User: A phenylalanine juts from a loop between two helices on my target, a PqqD family protein from Tistrella. What does an antibody Fv need to fit the surface around it?

Target sequence: MTSQTPLTSPATIDPDRVYTRAPGVMATPLNGDVVLMNPETGDILGLNRSAAAVWDGLETPKSGRDLAARLRARFAVDEATSLAAVEKVLGDLVAAGLVVT

Starting Fv: VH: QVQLVQSGAEVKKPGASVKVSCKASGYTFTEYGINWMRQAPGQGLEWMGTIHDFFDAVTYADKFQGRVTFTLDTSISTAYMELSRLRSDDTAVYYCARHIGVYDKGIPGLPIWGQGTLVTVSS VL: DVVMTQSPLSLPVTLGQPASISCRSSQSLLSSDGKNYLHWYLQKPGQSPQLLIYLASNRASGVPDRFSGSGSGTDFTLKISRVEAEDVGVYYCMQSRQFPFTFGQGTKLEIK

This is the structural model for those sequences.
């Protein structure tokens, strides 16, 4: 299909892959947002309202599809938008070592 | 009154870039996604992608990946679409449209469109 | 990508007569929330597209009740019970179930 290396490779996300919070992550409310800290590395990630909703859903292991459905239950968004939002947040959380799969 | 007003027509040479603006008014800009479409003369509509401030998310159609960039300036409620390395087949009317709002129940279509911006790419 | 196929592509209609436009998708547009993410637009000559029907069957604000949408899954229909001169233009279906959003090819409605 593609004949070249893309300039930025979008991550291929399996929407049914299950994600879990990494052990020992600390969460602190801050002015309506949430700040997460990886206790192993000290890395910090701030979560806005939509990202915080994704993190809340991970209190138990969930797939991206399930997390997207949870966003749609809370916000008036469609399936495409919710999945893209979840994929972005999960990517950030995995990169910061806050979520594992 | 909800409104999207786009920048004026542009004439460009092949290889150049164009940046189209889309100024929103009458609503909370950061709560709605902005979609970009184009329509070549006499042809149908083609989706280019979407940007959503609330979700901090952007998606580009594969055809435009690497050539198009969407940005927002929330201080002036304006979205931008920049298309680089223009070719003659990029000649089209470019539209912005407002997508579903995060607090706006159940209207997932594109109910509000800008007036369109003609971009002509010719030698 | 979800392929959207409209028929007919050209639709000459006598004023006052009904018109019907079909739209088929290569994948189901029915989401887990029970809604069909299929929308209909009219682009009148020289204008931006305007939303007519959202979620398969809901009329957008200000759209006359002679327009109706129906269908589910992969097969959808837009009906105009009595065509008026102001209905001339190109009709598009679009799916928003998944990115990329995709449009049908358009149906040009003309008065014959």
């Amino acid at each position: 299909m593609t004949s070249q290396t893309p300039l930025t490779s979008p991550a291929t996300i399996d929407p049914d892959r299950v994600y879990t919070r990494a052990p020992g992550v600390m969460a602190t409310p801050l002015n309506g947002d949430v700040v997460l800290m990886n206790p192993e590395t000290g890395d910090i990630l701030g979560l806005n309202r939509s990202a915080a909703a994704v993190w809340d859903g991970l209190e138990t292991p969930k797939s991206g599809r399930d997390l997207a459905a949870r966003l749609r239950a809370r916000f008036a968004v469609d399936e495409a938008t919710s999945l893209a939002a979840v994929e972005k947040v999960l990517g950030d959380l995995v990169a910061a070592g806050l979520v594992v799969t | 009154q909800v409104q999207l007003v786009q920048s004026g027509a542009e004439v460009k040479k092949p290889g150049a870039s164009v940046k189209v603006s889309c100024k929103a008014s009458g609503y909370t800009f950061t709560e709605y996604g902005i979609n970009w479409m184009r329509q070549a003369p006499g042809q149908g509509l083609e989706w280019m992608g979407t940007i959503h401030d609330f979700f901090d998310a952007v998606t580009y159609a594969d055809k435009f990946q690497g050539r198009v960039t969407f940005t927002l300036d929330t201080s002036i409620s304006t979205a931008y679409m920049e298309l680089s390395r223009l070719r003659s087949d990029d000649t089209a009317v470019y539209y912005c449209a407002r997508h579903i709002g995060v607090y706006d129940k159940g209207i997932p279509g594109l109910p509000i469109w800008g007036q369109g911006t003609l971009v002509t790419v010719s030698s | 990508d979800v392929v959207m196929t409209q028929s007919p592509l050209s639709l000459p209609v006598t004023l006052g007569q009904p018109a019907s436009i079909s739209c088929r998708s290569s994948q189901s547009l029915l989401s887990s929330d029970g809604k069909n993410y299929l929308h209909w637009y009219l682009q009148k000559p020289g204008q931006s597209p305007q939303l007519l029907i959202y979620l398969a069957s809901n009329r957008a604000s200000g759209v006359p009740d002679r327009f109706s949408g129906s269908g589910s899954g992969t097969d959808f229909t837009l009906k105009i019970s009595r065509v008026e001169a102001e209905d001339v233009g190109v009709y598009y279906c679009m799916q928003s179930r998944q990115f990329p959003f995709t449009f049908g090819q358009g149906t040009k409605l003309e008065i014959k």

Advisor: Every structure and outcome here comes from computation, with no affinity measured. Numbering runs sequentially along each chain.

That phenylalanine is target F75, in a loop that continues through D78. The heavy chain covers this loop and target R49 and S50, while the light chain meets the helix beginning at target E79. Each step builds on the current lead, initially this Fv.

User: The first step pairs heavy-chain H99D and V102S in CDR-H3. H99 hydrogen-bonds to target D78, while V102 rests on target F75 and bonds backbone to backbone with A76. What happens?

Advisor: The pair is predicted to impair binding, and no reliable pose emerges. Charge repulsion or lost nonpolar contact could be responsible, but the two effects cannot be separated here.

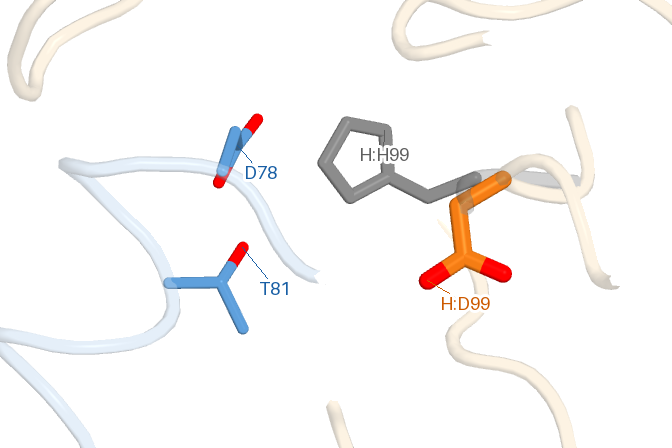
Heavy-chain H99D is overlaid on the earlier pose near target D78 and T81, with the old side chain gray, the new one orange and target residues blue. Each close-up shows one of several predicted models, with close polar atoms joined by dashes; the text counts only contacts that most of the models share.

User: What if heavy-chain H99D comes with Y103E instead? Y103 hydrogen-bonds to target R49 and lies against F75.

Advisor: This too is predicted to impair binding. The placement is uncertain, so nothing shows the glutamate pairing with target R49, and either mutation could be at fault.

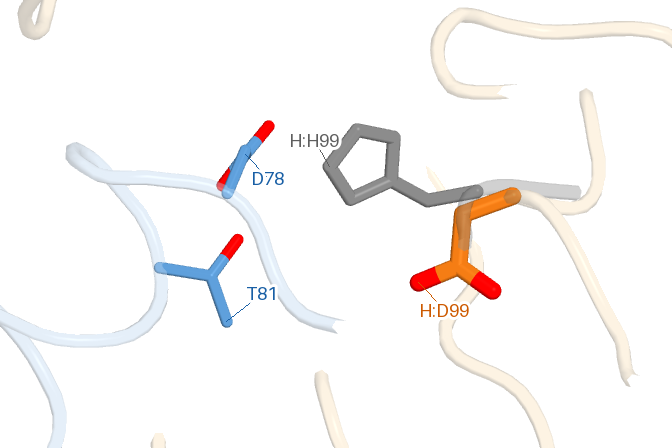
Heavy-chain H99D is overlaid on the earlier pose beside target D78 and T81.

User: Heavy-chain V102 and Y103 both touch target F75. How about V102W with Y103M?

Advisor: The predicted effect is impaired binding, with no dependable pose. Tryptophan might crowd the target loop, or the tyrosine might be missed.

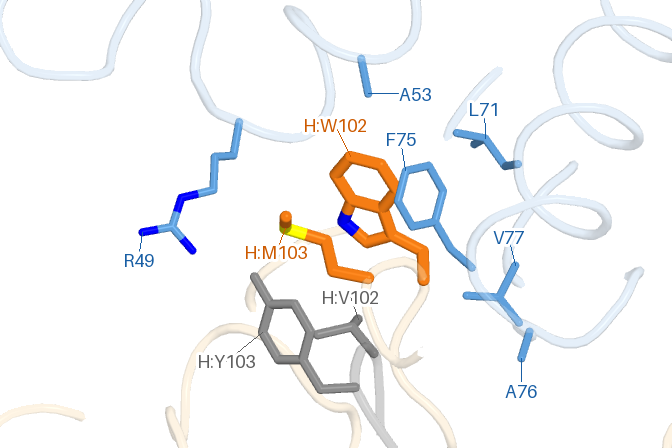
Heavy-chain V102W and Y103M appear with target R49, L71, F75 and A76.

User: And heavy-chain Y103M alone, replacing the ring that meets target R49 and F75?

Advisor: Even alone, it is predicted to impair binding. Its contacts are unresolved, but methionine has neither an aromatic ring nor a hydroxyl, which may explain the loss.

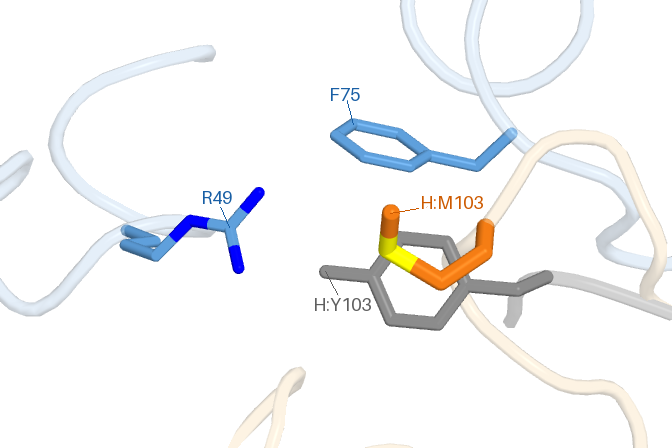
Heavy-chain Y103M is shown with target R49 and F75.

User: How does heavy-chain Y103L fare at that same spot?

Advisor: Leucine is also expected to impair binding and gives no trustworthy pose. Hydrophobicity alone seems a poor substitute for tyrosine. The starting Fv remains the current lead.

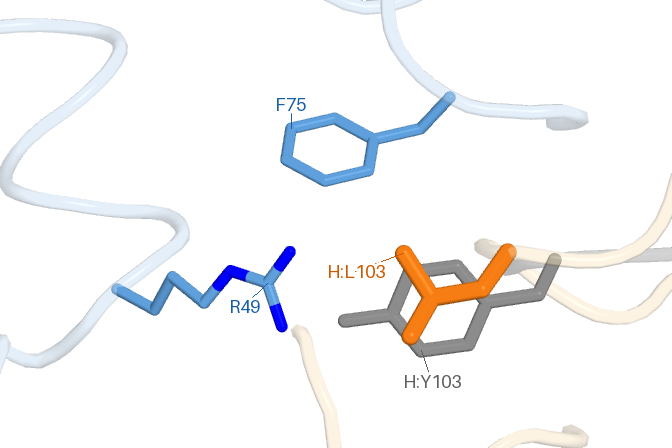
Heavy-chain Y103L is shown with target R49 and F75.

User: Light-chain F101, in CDR-L3, touches target A80. What does F101Y do?

Advisor: It is predicted to improve binding and enters the current lead. Tyrosine keeps the contact with target A80, leans on D78 and hydrogen-bonds to D78 and T81. The added hydroxyl probably suits this polar start of the helix.

Elsewhere, heavy-chain H52 now touches target T81, and light-chain S31 and Y37 hydrogen-bond to target R72. Heavy-chain D56 loses its packing against target K88 but keeps their salt bridge.

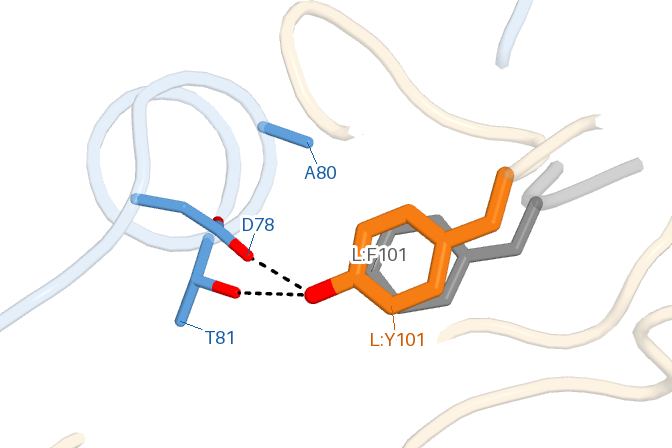
Light-chain F101Y appears with target D78, A80 and T81.

User: With heavy-chain H52 of CDR-H2 now against target T81, what about H52Y?

Advisor: That is predicted to impair binding sharply. No reliable pose shows why, though the larger ring may not fit the space that histidine occupies.

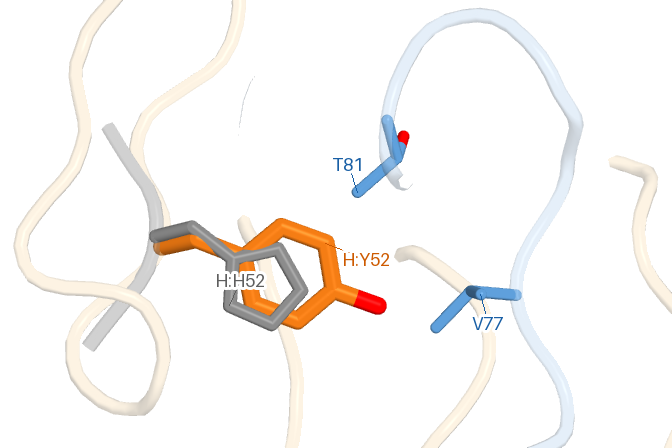
Heavy-chain H52Y is drawn with target V77 and T81.

User: Heavy-chain F55 nestles among target S50, V77, T81 and A85. What follows from F55I?

Advisor: Binding is predicted to be greatly impaired, and the complex has no clear arrangement. A shorter, branched side chain probably cannot span this patch as the flat ring does.

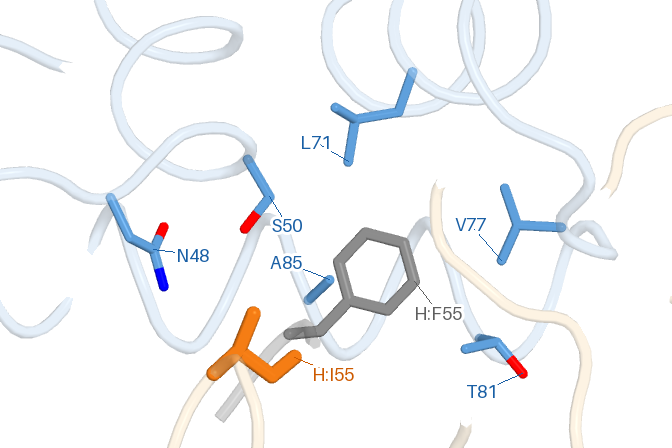
Heavy-chain F55I is overlaid on the earlier pose among target S50, V77, T81 and A85.

User: Next come heavy-chain F54Y and D56L. F54 contacts target F75 and S50, with a backbone hydrogen bond to the latter, and D56 forms the salt bridge with target K88.

Advisor: Together they are predicted to impair binding severely, leaving the new contacts unknown. Leucine cannot form a salt bridge, and the extra hydroxyl may fit badly, but neither mutation is isolated.

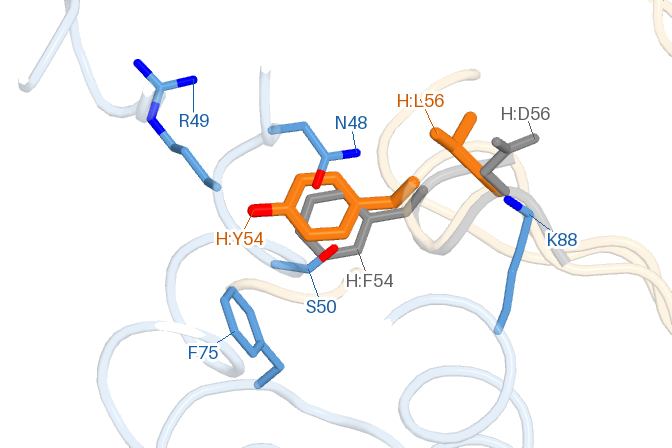
Heavy-chain F54Y and D56L appear with target R49, S50, F75 and K88.

User: What about light-chain F99W with Y101F? F99 lies on target A80, T81 and A84, and Y101 hydrogen-bonds to target D78 and T81.

Advisor: This step is expected to impair binding greatly. It yields no dependable pose. Undoing the earlier tyrosine gain plausibly contributes, while the tryptophan's share is unknown.

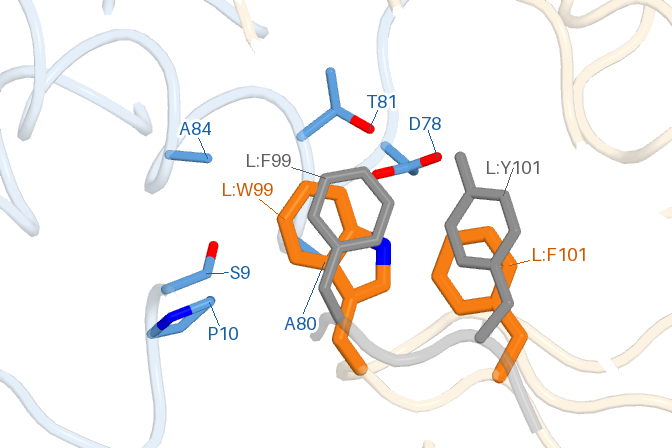
Light-chain F99W and Y101F appear with target D78, A80, T81 and A84.

User: Light-chain P100 has no consistent contact with the target. Does P100Y matter?

Advisor: Yes, it is predicted to impair binding heavily. With no reliable pose, contacts cannot explain this. Proline may shape CDR-L3 so that the rings on either side reach the target.

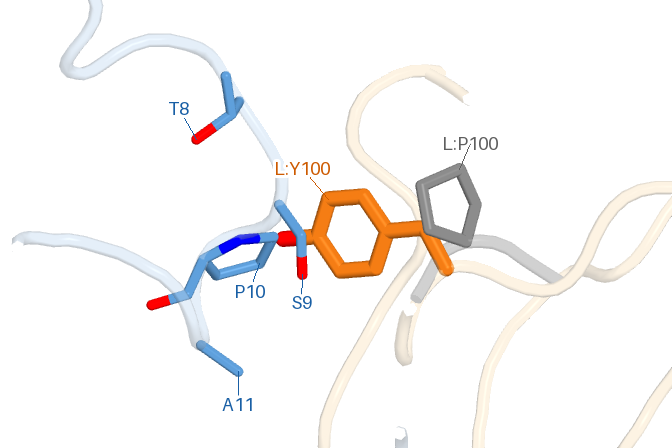
Light-chain P100Y is overlaid on the earlier pose near target T8, S9, P10 and A11.

User: Now heavy-chain H99D comes with light-chain S96D. In the current lead, H99 only grazes target D78 and T81, while S96 touches target D78 and shares a backbone hydrogen bond with A80.

Advisor: The combination is predicted to improve binding, so both mutations carry forward. Each new aspartate sits near target D78, where like charges should repel, so the local contacts do not explain the gain.

Farther away, heavy-chain F54 gains contact with target R49, and heavy-chain F55 with target L71. Light-chain R97 no longer lies near the like-charged target R65. Contacts of heavy-chain H52 with target T81 and light-chain Y37 with target E79 disappear. The benefit may come from this wider resettling, and neither mutation can be credited alone.

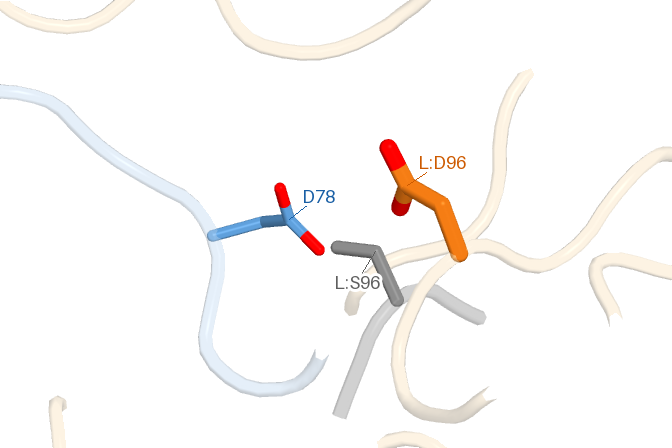
Light-chain S96D is shown beside target D78.

User: Heavy-chain A57, in CDR-H2, makes no lasting target contact. How does A57V turn out?

Advisor: Valine is predicted to improve binding and joins the current lead. It reaches target A84 and A85, whose small side chains probably leave room for its nonpolar branches. Heavy-chain F55 also trades target T81 for F75, and light-chain Y37 loses contact with target D78.

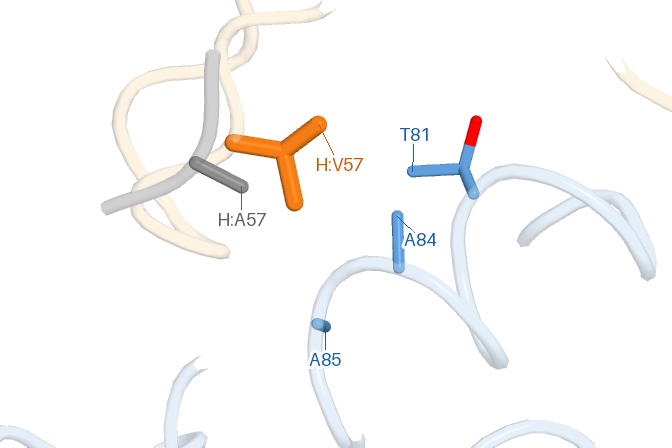
Heavy-chain A57V appears with target T81, A84 and A85.

User: Heavy-chain T50 likewise lacks a regular partner on the target. What about T50W?

Advisor: The prediction is for strongly impaired binding. Tryptophan does reach target T81 and A84, and some neighboring contacts form. However, heavy-chain F54, F55 and V57 lose target R49, F75 and A85, respectively. Its bulk seems to unseat the rest of CDR-H2.

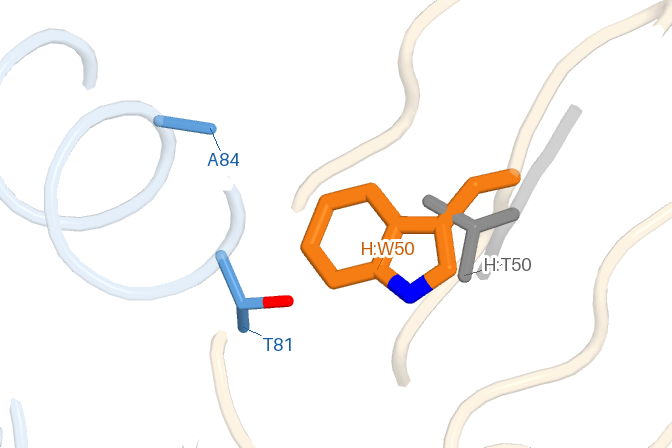
Heavy-chain T50W is drawn with target T81 and A84.

User: Light-chain F99 now covers target A80 and T81. What does F99I do?

Advisor: It is predicted to impair binding. Isoleucine retains target A80 but loses T81, suggesting that the broader ring covers this helix surface better.

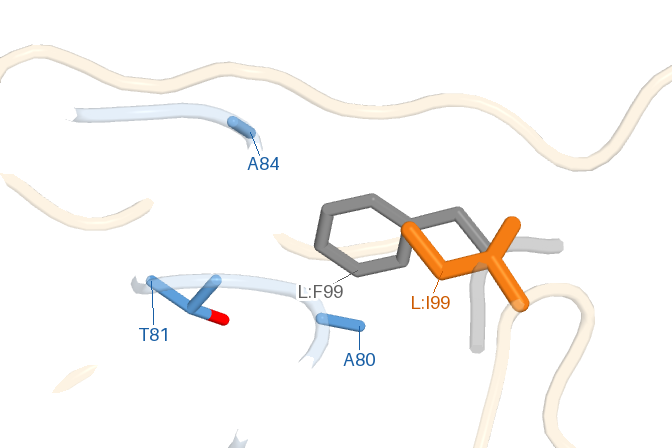
Light-chain F99I is drawn with target A80, T81 and A84.

User: In CDR-L1, light-chain S31 hydrogen-bonds to target E79, and light-chain Y37 to target R72. What about S31R with Y37M?

Advisor: Impaired binding is the predicted result. The arginine touches target E79 but approaches the positive R72, and the methionine only brushes target D78. Both hydrogen bonds go, as does a salt bridge from light-chain D33 to target R72. Disruption of this polar network is the likely cost, though each mutation's share is unclear.

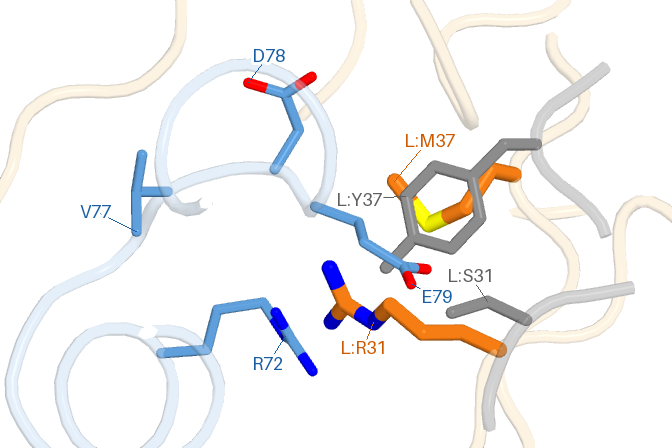
Light-chain S31R and Y37M appear with target R72, D78 and E79.

User: Light-chain Y101 hydrogen-bonds to target D78 in the current lead. What happens with Y101F alone?

Advisor: Removing the hydroxyl is predicted to impair binding greatly. The ring touches target V77 and D78, but the hydrogen bond is gone, the pose shifts and heavy-chain I100 leaves target A76. Together with the earlier gain, this suggests that the hydroxyl helps position the Fv.

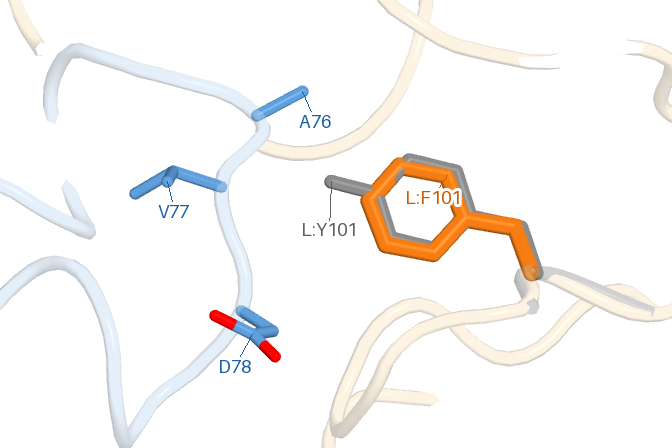
Light-chain Y101F appears with target A76, V77 and D78, with the old binder overlaid on the new pose.

User: And heavy-chain V102S alone? The valine still rests on target F75 and bonds to the backbone of A76.

Advisor: Serine is predicted to impair binding severely. It only skims those residues, and the backbone bond is lost. New contacts from heavy-chain I100 to target V77 and light-chain Y37 to target D78 and E79 do not compensate. Valine's packing probably holds its backbone in place for bonding.

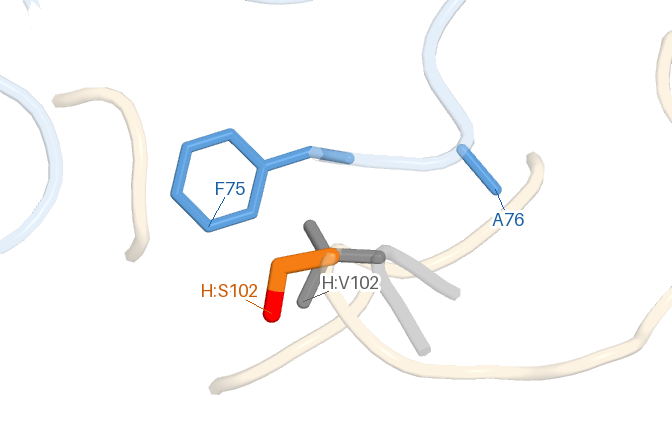
Heavy-chain V102S is shown with target F75 and A76.

User: Which design comes out best overall?

Advisor: It carries light-chain F101Y and S96D with heavy-chain H99D and A57V. Together these are predicted to improve binding greatly over the start, with moderate confidence in the modelled interface.

Final Fv: VH: QVQLVQSGAEVKKPGASVKVSCKASGYTFTEYGINWMRQAPGQGLEWMGTIHDFFDVVTYADKFQGRVTFTLDTSISTAYMELSRLRSDDTAVYYCARDIGVYDKGIPGLPIWGQGTLVTVSS VL: DVVMTQSPLSLPVTLGQPASISCRSSQSLLSSDGKNYLHWYLQKPGQSPQLLIYLASNRASGVPDRFSGSGSGTDFTLKISRVEAEDVGVYYCMQDRQFPYTFGQGTKLEIK

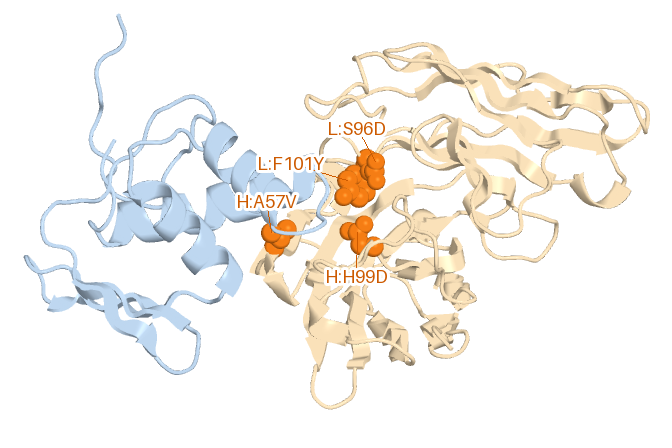
The whole final complex shows the target in pale blue and the binder in pale orange, with side chains that differ from the start as orange spheres.

User: So what does this target want from a binder?

Advisor: The predictions favor aromatic and nonpolar cover around target F75, from heavy-chain F54, F55, V102 and Y103, with the tyrosine also bonding to target R49. Along the target helix, they favor a compact hydrophobic residue at heavy-chain 57 and a phenyl ring at light-chain 99.

Among polar contacts, the clearest preference is tyrosine at light-chain 101, bonding to target D78. Paired mutations give less direct support for keeping light-chain S31 and Y37 as hydrogen-bond partners, and heavy-chain D56 opposite target K88. Aspartates at heavy-chain 99 and light-chain 96 are supported only as a pair.

The predictions argue against larger rings at heavy-chain 50 and 52, replacing light-chain P100 with tyrosine, putting serine at heavy-chain 102, and trading the interface's aromatic rings for aliphatic side chains.